# Substitutions in a nanobody directed at a MarR family regulator

The nanobody covers a mostly helical surface of a DNA-binding MarR family transcriptional regulator from Actinomycetes. The site also takes in a short strand and nearby loops, and mixes charged side chains with nonpolar ones. All structures and binding outcomes here are computed predictions; none comes from an assay.

Target sequence: MSTVGSVRNLMTELTSDEIRLWRAWTSASEVSRRRIADDVGAATGLSASDFGVLSRLVHLGEGTLRQNELAASMDWHRSRLSHQLSRMEQRGQVSRSSAGGGMVVTITDAGRAAIDAARPVHAEAVRKHLSGLVPEGQFDAFVDALERIAEGA

Starting binder sequence: DVQLVESGGGLVQAGGSLRVSCAASGRTSRIFLVGWFRQAPGKEREFVAAITWILGTTYYADSVKGRFTISRDSAKNTVYLQMNSLKPEDTAVYYCAAIRLGYGFGPSDRGYYVYWGQGTQVTVSS

Structure prediction before any mutation:
């Protein structure tokens, strides 16, 4: 239990253990995401955003999703997704059409071929750069901690 | 955080119907997907059905297609599973599950879901 005289200093600065956590988190999250994206990109040419869109179209939408549902699933602003989809349309990976008062996004044959080629590469990259590096017996505790951080209080 | 409470379980004769409910509370404005899973004694938890929160797109396990209907009432923050033509093999604890963000995995994998209810027992007698 701290005394009154020291409490305010603790409230304004990170402890040494908090600094360790902050650095480890920043490094691990940035490095693992980059390495996974690099592996997928090297094998398939897909960016992380391309992969995210195509995988959702296949697994959430059976090849088709409404644009606003796709944006919600990615937690993206509508304009960010629209720009991403325009680039992917230019590459022939998706198409867009109007239906029922909104835009519908459909994966093309080329987009489907690309995501089909990418999924085993992505799975191996996740094993190599993330899940395979979690020490035996710590997996559940690690996931629990990450989920608490992601959801907040 | 999101909290899920299942209700409506019970005993029903084969061929009968039952509706279970999942009431969501807490930070529900960002829910993307709600799913139902079930677990029979000695078996692994298996996917039953899921529904997207905003547009109501539905997904069903092959074993329940045509017999079960998932729906939602956004005014009550509640998801329903209407179970018709029930069979003894439908006997299980039924769990509600939810996630706020969509990921690139299918809705049938339990690893997709973050929030889980405590479950409600459904027993189908022959």
């Amino acid at each position: 239990m701290s005394t009154v005289g020291s409490v305010r200093n603790l409230m304004t600065e990170l402890t040494s253990d908090e600094i360790r956590l902050w650095r480890a988190w920043t490094s691990a999250s940035e490095v693992s995401r980059r390495r996974i994206a690099d592996d997928v990109g090297a094998a398939t040419g897909l960016s992380a955003s391309d992969f995210g869109v195509l995988s959702r179209l296949v697994h959430l939408g059976e090849g088709t999703l409404r644009q606003n549902e796709l944006a919600a699933s990615m937690d993206w602003h509508r304009s960010r997704l629209s720009h991403q989809l325009s680039r992917m349309e230019q590459r022939g990976q998706v198409s867009r059409s109007s239906a029922g008062g909104g835009m519908v996004v459909t994966i093309t044959d080329a987009g489907r071929a690309a995501i089909d080629a990418a999924r085993p590469v992505h799975a191996e990259a996740v094993r190599k750069h993330l899940s395979g590096l979690v020490p035996e017996g710590q997996f559940d505790a690690f996931v629990d901690a990450l989920e608490r951080i992601a959801e907040g209080a | 955080d999101v909290q899920l409470v299942e209700s409506g379980g019970g005993l029903v004769q084969a061929g009968g119907s039952l509706r279970v409910s999942c009431a969501a509370s807490g930070r529900t404005s960002r829910i993307f997907l709600v799913g139902w899973f079930r677990q029979a004694p000695g078996k692994e938890r298996e996917f039953v059905a899921a529904i997207t929160w905003i547009l109501g797109t539905t997904y069903y396990a092959d074993s329940v297609k045509g017999r079960f209907t998932i729906s939602r009432d956004s005014a009550k923050n509640t998801v329903y599973l209407q179970m018709n033509s029930l069979k003894p093999e439908d006997t299980a604890v039924y769990y509600c599950a939810a996630i706020r963000l969509g990921y690139g995995f299918g809705p049938s994998d339990r690893g997709y879901y973050v929030y889980w209810g405590q479950g409600t027992q459904v027993t189908v007698s022959s």

Residues are numbered sequentially along each chain, not by an antibody scheme. At the start, the binder's CDR1 loop meets target Leu60, Ser73 and Asp75, and CDR2 meets Leu60, Arg66 and Glu69. CDR3 spans target residues from Arg56 to Glu151. Each design is a set of binder substitutions made on the best design so far, the incumbent.

## Design 1: T52L and V114L

Given T52L and V114L, the binder is predicted to bind the target worse. In the incumbent, binder Thr52 hydrogen-bonds to target Glu69, and binder Val114 rests against target Glu147. The variant has no reliably predicted binding geometry. Leucine lacks threonine's hydroxyl, which may matter, but the two substitutions cannot be separated. The starting design stays.

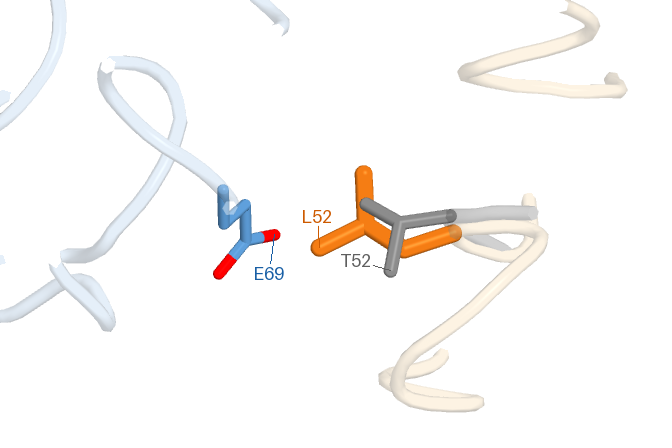
T52L beside target Glu69, with the old side chain gray, the new one orange and target residues blue. The close-ups each come from a single predicted structure, whose polar contacts are dashed; the description keeps to bonds found in a majority of the models.

## Design 2: G106N

Carrying G106N, the binder is predicted to be impaired in binding. Its Gly106, in CDR3, only grazes target His59, and the asparagine variant cannot be docked with confidence. With so little contact to lose, the cost may lie in loop shape, since glycine allows unusually tight turns. Gly106 is retained.

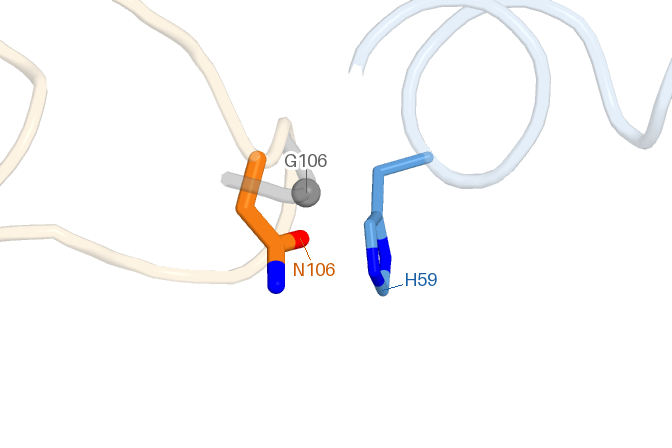
G106N laid onto the earlier design's pose, near target His59.

## Design 3: G102D and G106N

Relative to the incumbent, G102D with G106N weakens the predicted association. The backbone of binder Gly102 hydrogen-bonds to target Arg56 and to the backbone of Ser73, whereas the variant's placement is uncertain. Aspartate could crowd this close approach, but G106N is unfavorable alone, so no cost can be assigned to G102D. Neither is kept.

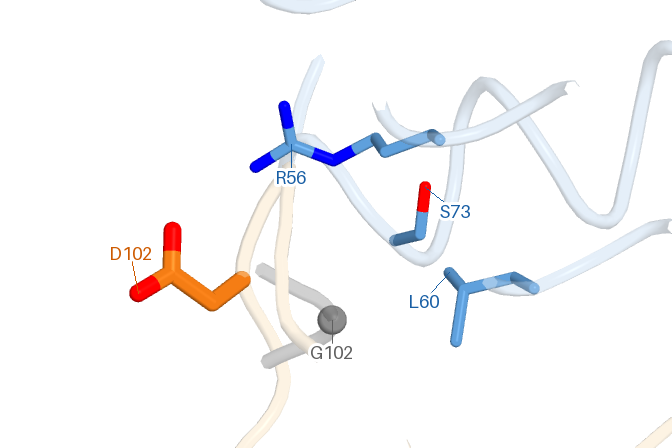
G102D laid onto the earlier design's pose, with target Arg56, Leu60 and Ser73.

## Design 4: L55D

After L55D, the modelled interface is plausibly less stable. Binder Leu55, in CDR2, lies against target Arg66 and Glu69, and the variant yields no dependable pose. Aspartate might pair with the arginine, but it probably gives up nonpolar packing and brings a like charge toward the glutamate. Leu55 stays.

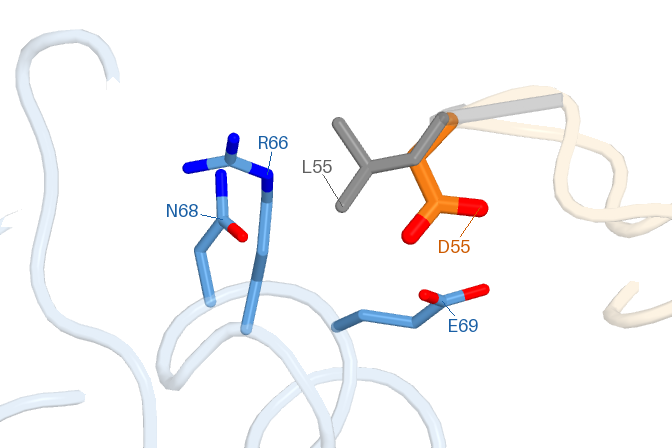
L55D laid onto the earlier design's pose, with target Arg66, Asn68 and Glu69.

## Design 5: I54R and G102E

The predicted effect of I54R and G102E on binding is detrimental. Binder Ile54 only brushes target Ala72, while Gly102 supplies backbone hydrogen bonds. No trustworthy pose emerges for the variant. A long acidic side chain may fit poorly at 102, near target Asp75, though the arginine could equally be responsible. The incumbent stands.

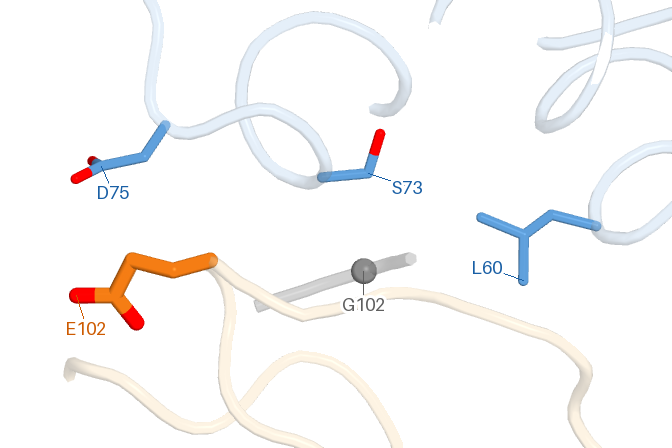
G102E laid onto the earlier design's pose, with target Leu60, Ser73 and Asp75.

## Design 6: L101K

With L101K swapped in, the nanobody ends up a far stronger predicted binder. Lys101, in CDR3, packs against target Asp75 as leucine did, without forming a salt bridge. Elsewhere, binder Arg30 gains a salt bridge to target Glu151, and binder Phe105 settles against target Phe51 and Ser55. Lysine plausibly preserves the packing through its hydrocarbon stem while its charge suits the acidic neighbor. This design becomes the incumbent.

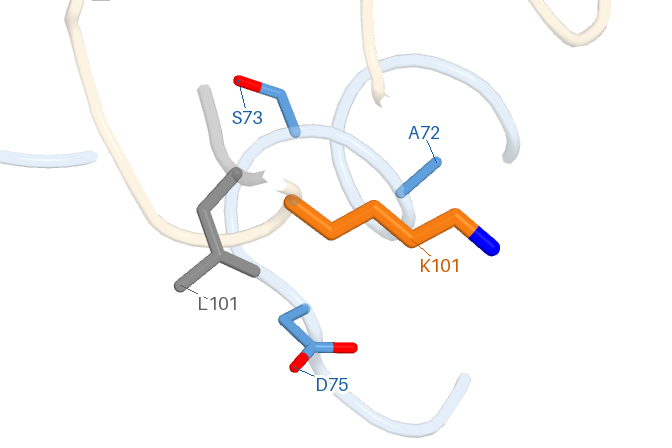
L101K with target Ala72, Ser73 and Asp75.

## Design 7: G104S and P107S

If the binder receives G104S and P107S, it is predicted to bind worse. Binder Gly104 makes only marginal contact with target Arg56 and Ser73, and Ser104 adds a backbone hydrogen bond to Arg56. Position 107 stays loosely associated with target His59 and Leu60. However, binder Arg100 loses its packing on target Glu151, and Phe105 leaves Phe51. Replacing a glycine and a proline may reshape CDR3. Both substitutions are dropped.

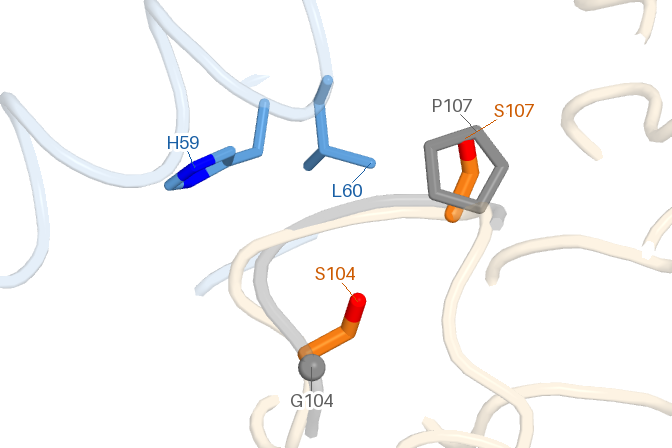
G104S and P107S, with target His59 and Leu60.

## Design 8: T52K and Y103H

With T52K and Y103H, the binder is greatly impaired in predicted binding. Lys52 replaces threonine's hydrogen bond and packing with a salt bridge to target Glu69. Around it, binder Thr57 loses a hydrogen bond to Glu69, and Leu55 comes off target Arg66. His103 lacks tyrosine's faint contact with target Ala150 and Glu151, and binder Arg100 stops packing on Glu151. The new ion pair apparently cannot offset these losses, whichever substitution causes them. The incumbent holds.

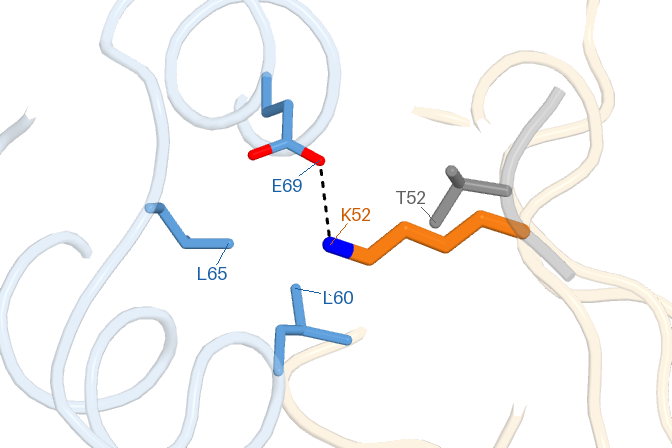
T52K with target Leu60, Leu65 and Glu69.

## Design 9: I54L and F105Y

Compared with the incumbent, I54L with F105Y strengthens the computed association. Binder Leu54 packs against target Asn68, where isoleucine only skimmed Ala72, and the backbone of binder Leu55 gains a hydrogen bond to target Glu69. Tyr105 keeps the ring's contacts with target Phe51, Ser55 and Arg56, although binder Arg100 loses its packing on Glu151. Leucine's different branching may seat CDR2 better, but neither substitution is tested alone. Both are carried forward.

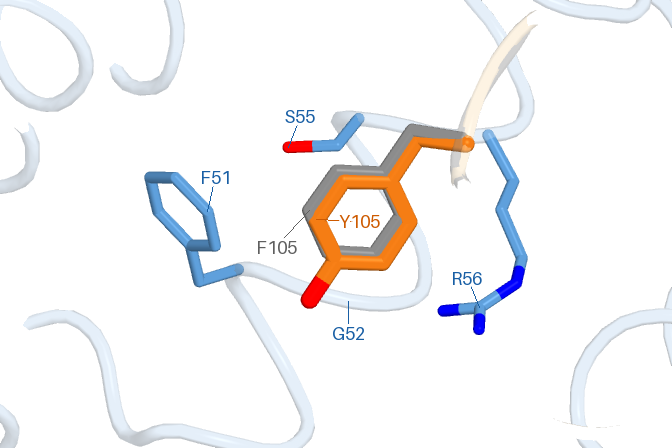
F105Y with target Phe51, Gly52, Ser55 and Arg56.

## Design 10: L54Y and G106V

Following L54Y and G106V, the predicted interface is much less stable. Binder Tyr54 gives up leucine's packing on target Asn68 and finds no lasting partner. Val106 presses on target His59, and its neighbors add packing on His59 and Leu60. Yet binder Arg30 and Arg100 lose their salt bridges to target Glu151, and Leu55 loses its backbone bond to Glu69. The added bulk may shift the binder, trading polar anchors for local packing. Neither substitution is kept.

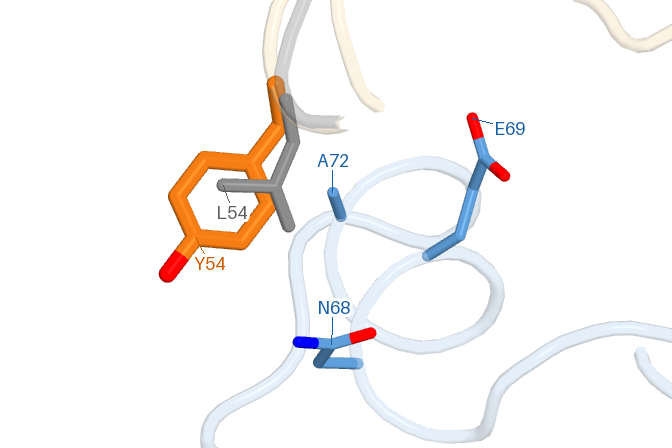
L54Y with target Asn68, Glu69 and Ala72.

## Design 11: Y103V and P107K

The computed effect of Y103V and P107K is favorable. Binder Val103, like tyrosine, hardly engages the target. Where proline made only glancing contact, Lys107 packs on target Leu60 and Glu62, hydrogen-bonds to the Leu60 backbone and forms a salt bridge with Glu62. Binder Tyr59 moves from Leu60 to target Gly61 and Glu62. Binder Arg30 gains a hydrogen bond to the Glu151 backbone, while Gly102 loses its bond to Arg56. Lysine's reach and charge appear to suit this acidic loop, but the gain belongs to the pair, which enters the incumbent.

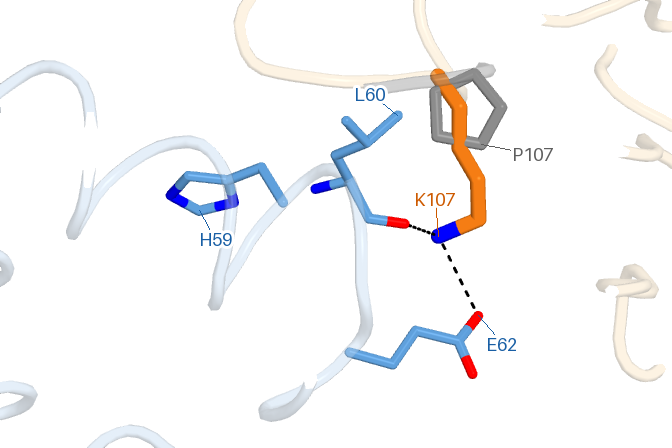
P107K with target His59, Leu60 and Glu62.

## Design 12: F32Y and G104M

Swapping in F32Y and G104M leaves a far weaker predicted binder. In CDR1, Tyr32 keeps phenylalanine's packing on target Leu60, Ala72 and Ser73 but not on Glu69. Met104 adds no firm contact over glycine. Binder Thr57 loses its hydrogen bond to Glu69, and Arg30 its bond to the Glu151 backbone. Meanwhile, binder Tyr59 returns to Leu60 and Arg100 bonds to the backbone of target Ala150. These mixed changes hardly explain so large a drop; a buried hydroxyl or a distorted CDR3 might. The incumbent remains.

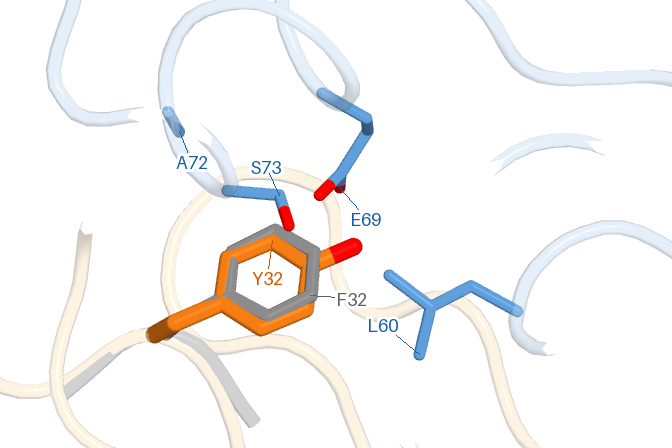
F32Y with target Leu60, Glu69, Ala72 and Ser73.

## Design 13: F32I

Given F32I, the binder is expected to bind no differently. The smaller Ile32 retains target Ala72 and Ser73 but releases Leu60 and Glu69. Binder Thr57 loses its bond to Glu69 and Tyr105 leaves Phe51. In exchange, binder Leu54 packs on Glu69, Gly102 regains Arg56, and Lys107 makes a backbone hydrogen bond with target His59. An aromatic ring thus seems dispensable at 32. With no gain, Phe32 stays.

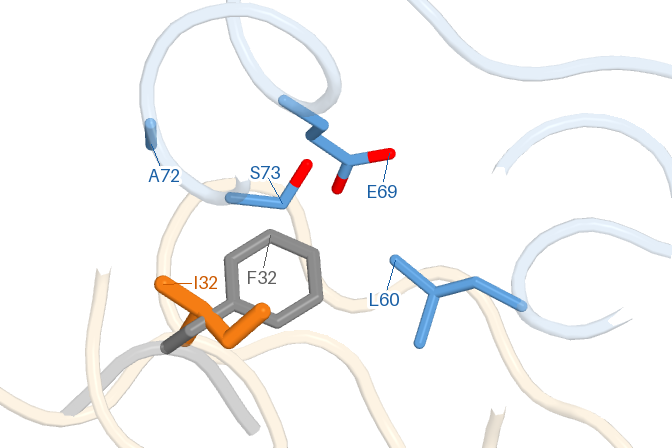
F32I with target Leu60, Glu69, Ala72 and Ser73.

## Design 14: R30H and T57Y

Carrying R30H and T57Y, the binder is expected to be impaired in binding. Tyr57 exchanges threonine's hydrogen bond to target Glu69 for one to Arg66, and packs on both. His30, shorter and mostly uncharged, loses arginine's salt bridge and hydrogen bond to target Glu151. Binder Tyr115 also loses its bond to that glutamate. The loosened hold on Glu151 may outweigh the new CDR2 contacts, and the pair is dropped.

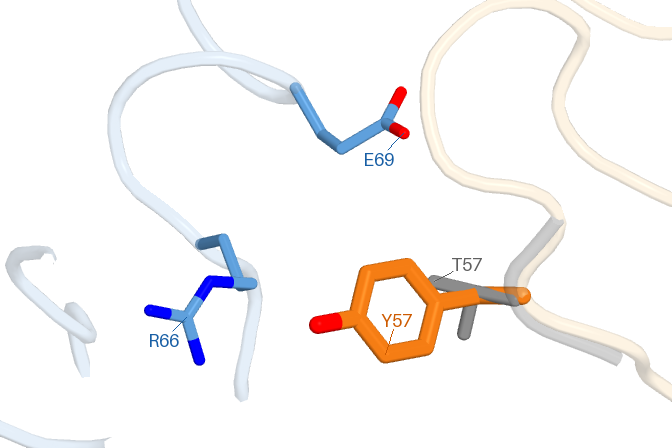
T57Y with target Arg66 and Glu69.

## Design 15: R27T and L33F

Relative to the incumbent, R27T with L33F greatly weakens the predicted association. Binder Thr27 loses arginine's slight contact with target Glu151, and Phe33, like leucine, scarcely reaches target Leu60. Binder Arg100 gains a bond to the Ala150 backbone, but Arg30 loses its Glu151 salt bridge and Tyr59 leaves Gly61 and Glu62. The effect is probably indirect, through reduced positive charge or an altered CDR1 shape. The incumbent is retained.

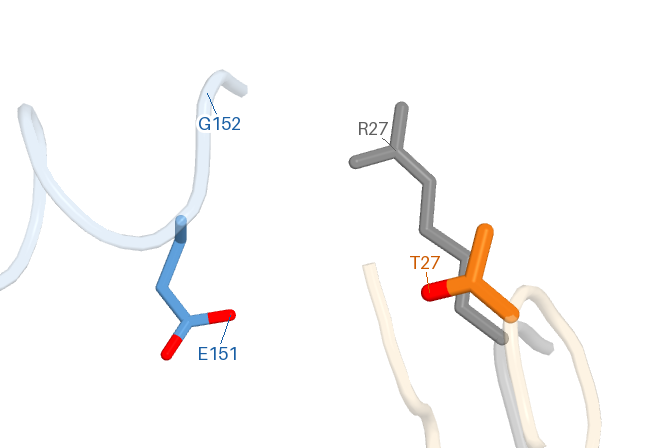
R27T with target Glu151 and Gly152.

## Design 16: K107Y

After K107Y, the modelled interface is plausibly as stable as before. Binder Tyr107 only grazes target His59 and Leu60, giving up lysine's packing, hydrogen bond and Glu62 salt bridge. Binder Tyr59 shifts back to Leu60, packing on it and bonding to its backbone. This apparent compensation suggests that the salt bridge is not essential. Lys107 stays.

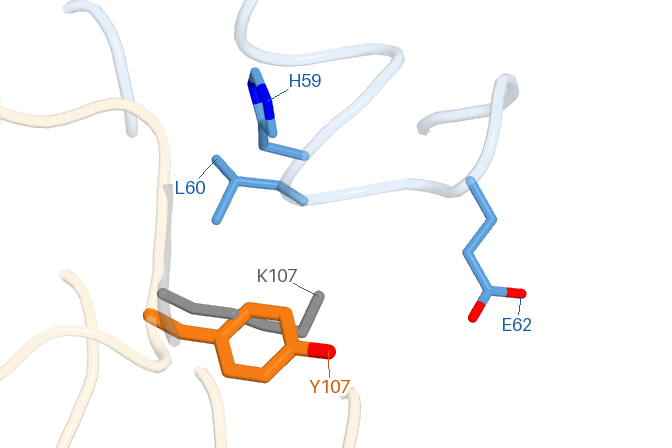
K107Y with target His59, Leu60 and Glu62.

## The final design

Design 11 is the best overall, combining I54L, L101K, Y103V, F105Y and P107K. It is predicted to bind far better than the starting design, with a confidently modelled interface.

Final binder sequence: DVQLVESGGGLVQAGGSLRVSCAASGRTSRIFLVGWFRQAPGKEREFVAAITWLLGTTYYADSVKGRFTISRDSAKNTVYLQMNSLKPEDTAVYYCAAIRKGVGYGKSDRGYYVYWGQGTQVTVSS

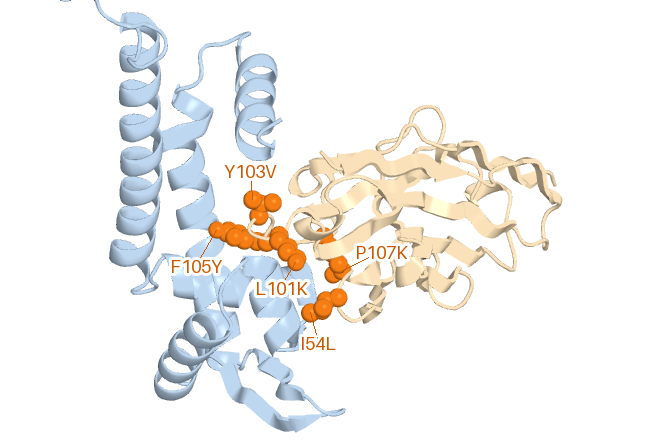
The final complex, with the target pale blue, the binder pale orange and side chains that differ from the start as orange spheres.

## What the target wants from a binder

The predictions favor positive charge facing the target's acidic residues. Lysine at binder position 101, beside target Asp75, gives the only gain traced to a single substitution. Binder Arg30 and Arg100, supported by Tyr115, hold target Glu151, and Arg100 also pairs with Glu147. Every design that loses the Arg30 salt bridge to Glu151 is predicted to fare worse.

Around target Arg66, Asn68 and Glu69, the favored CDR2 has threonines at 52 and 57 for hydrogen bonding and leucines at 54 and 55 for packing. An aromatic ring at binder position 105 covers target Phe51, Ser55 and Arg56. Position 32 accepts phenylalanine or isoleucine, and 107 accepts lysine or tyrosine.

The predictions argue most directly against aspartate at 55 and asparagine at 106. They also disfavor replacing binder Thr52, Gly102 or Gly104, placing arginine or tyrosine at 54, and altering Arg27 with Leu33, although that evidence comes only from paired substitutions. A new salt bridge or extra packing is no guarantee of better predicted binding when established contacts are lost elsewhere.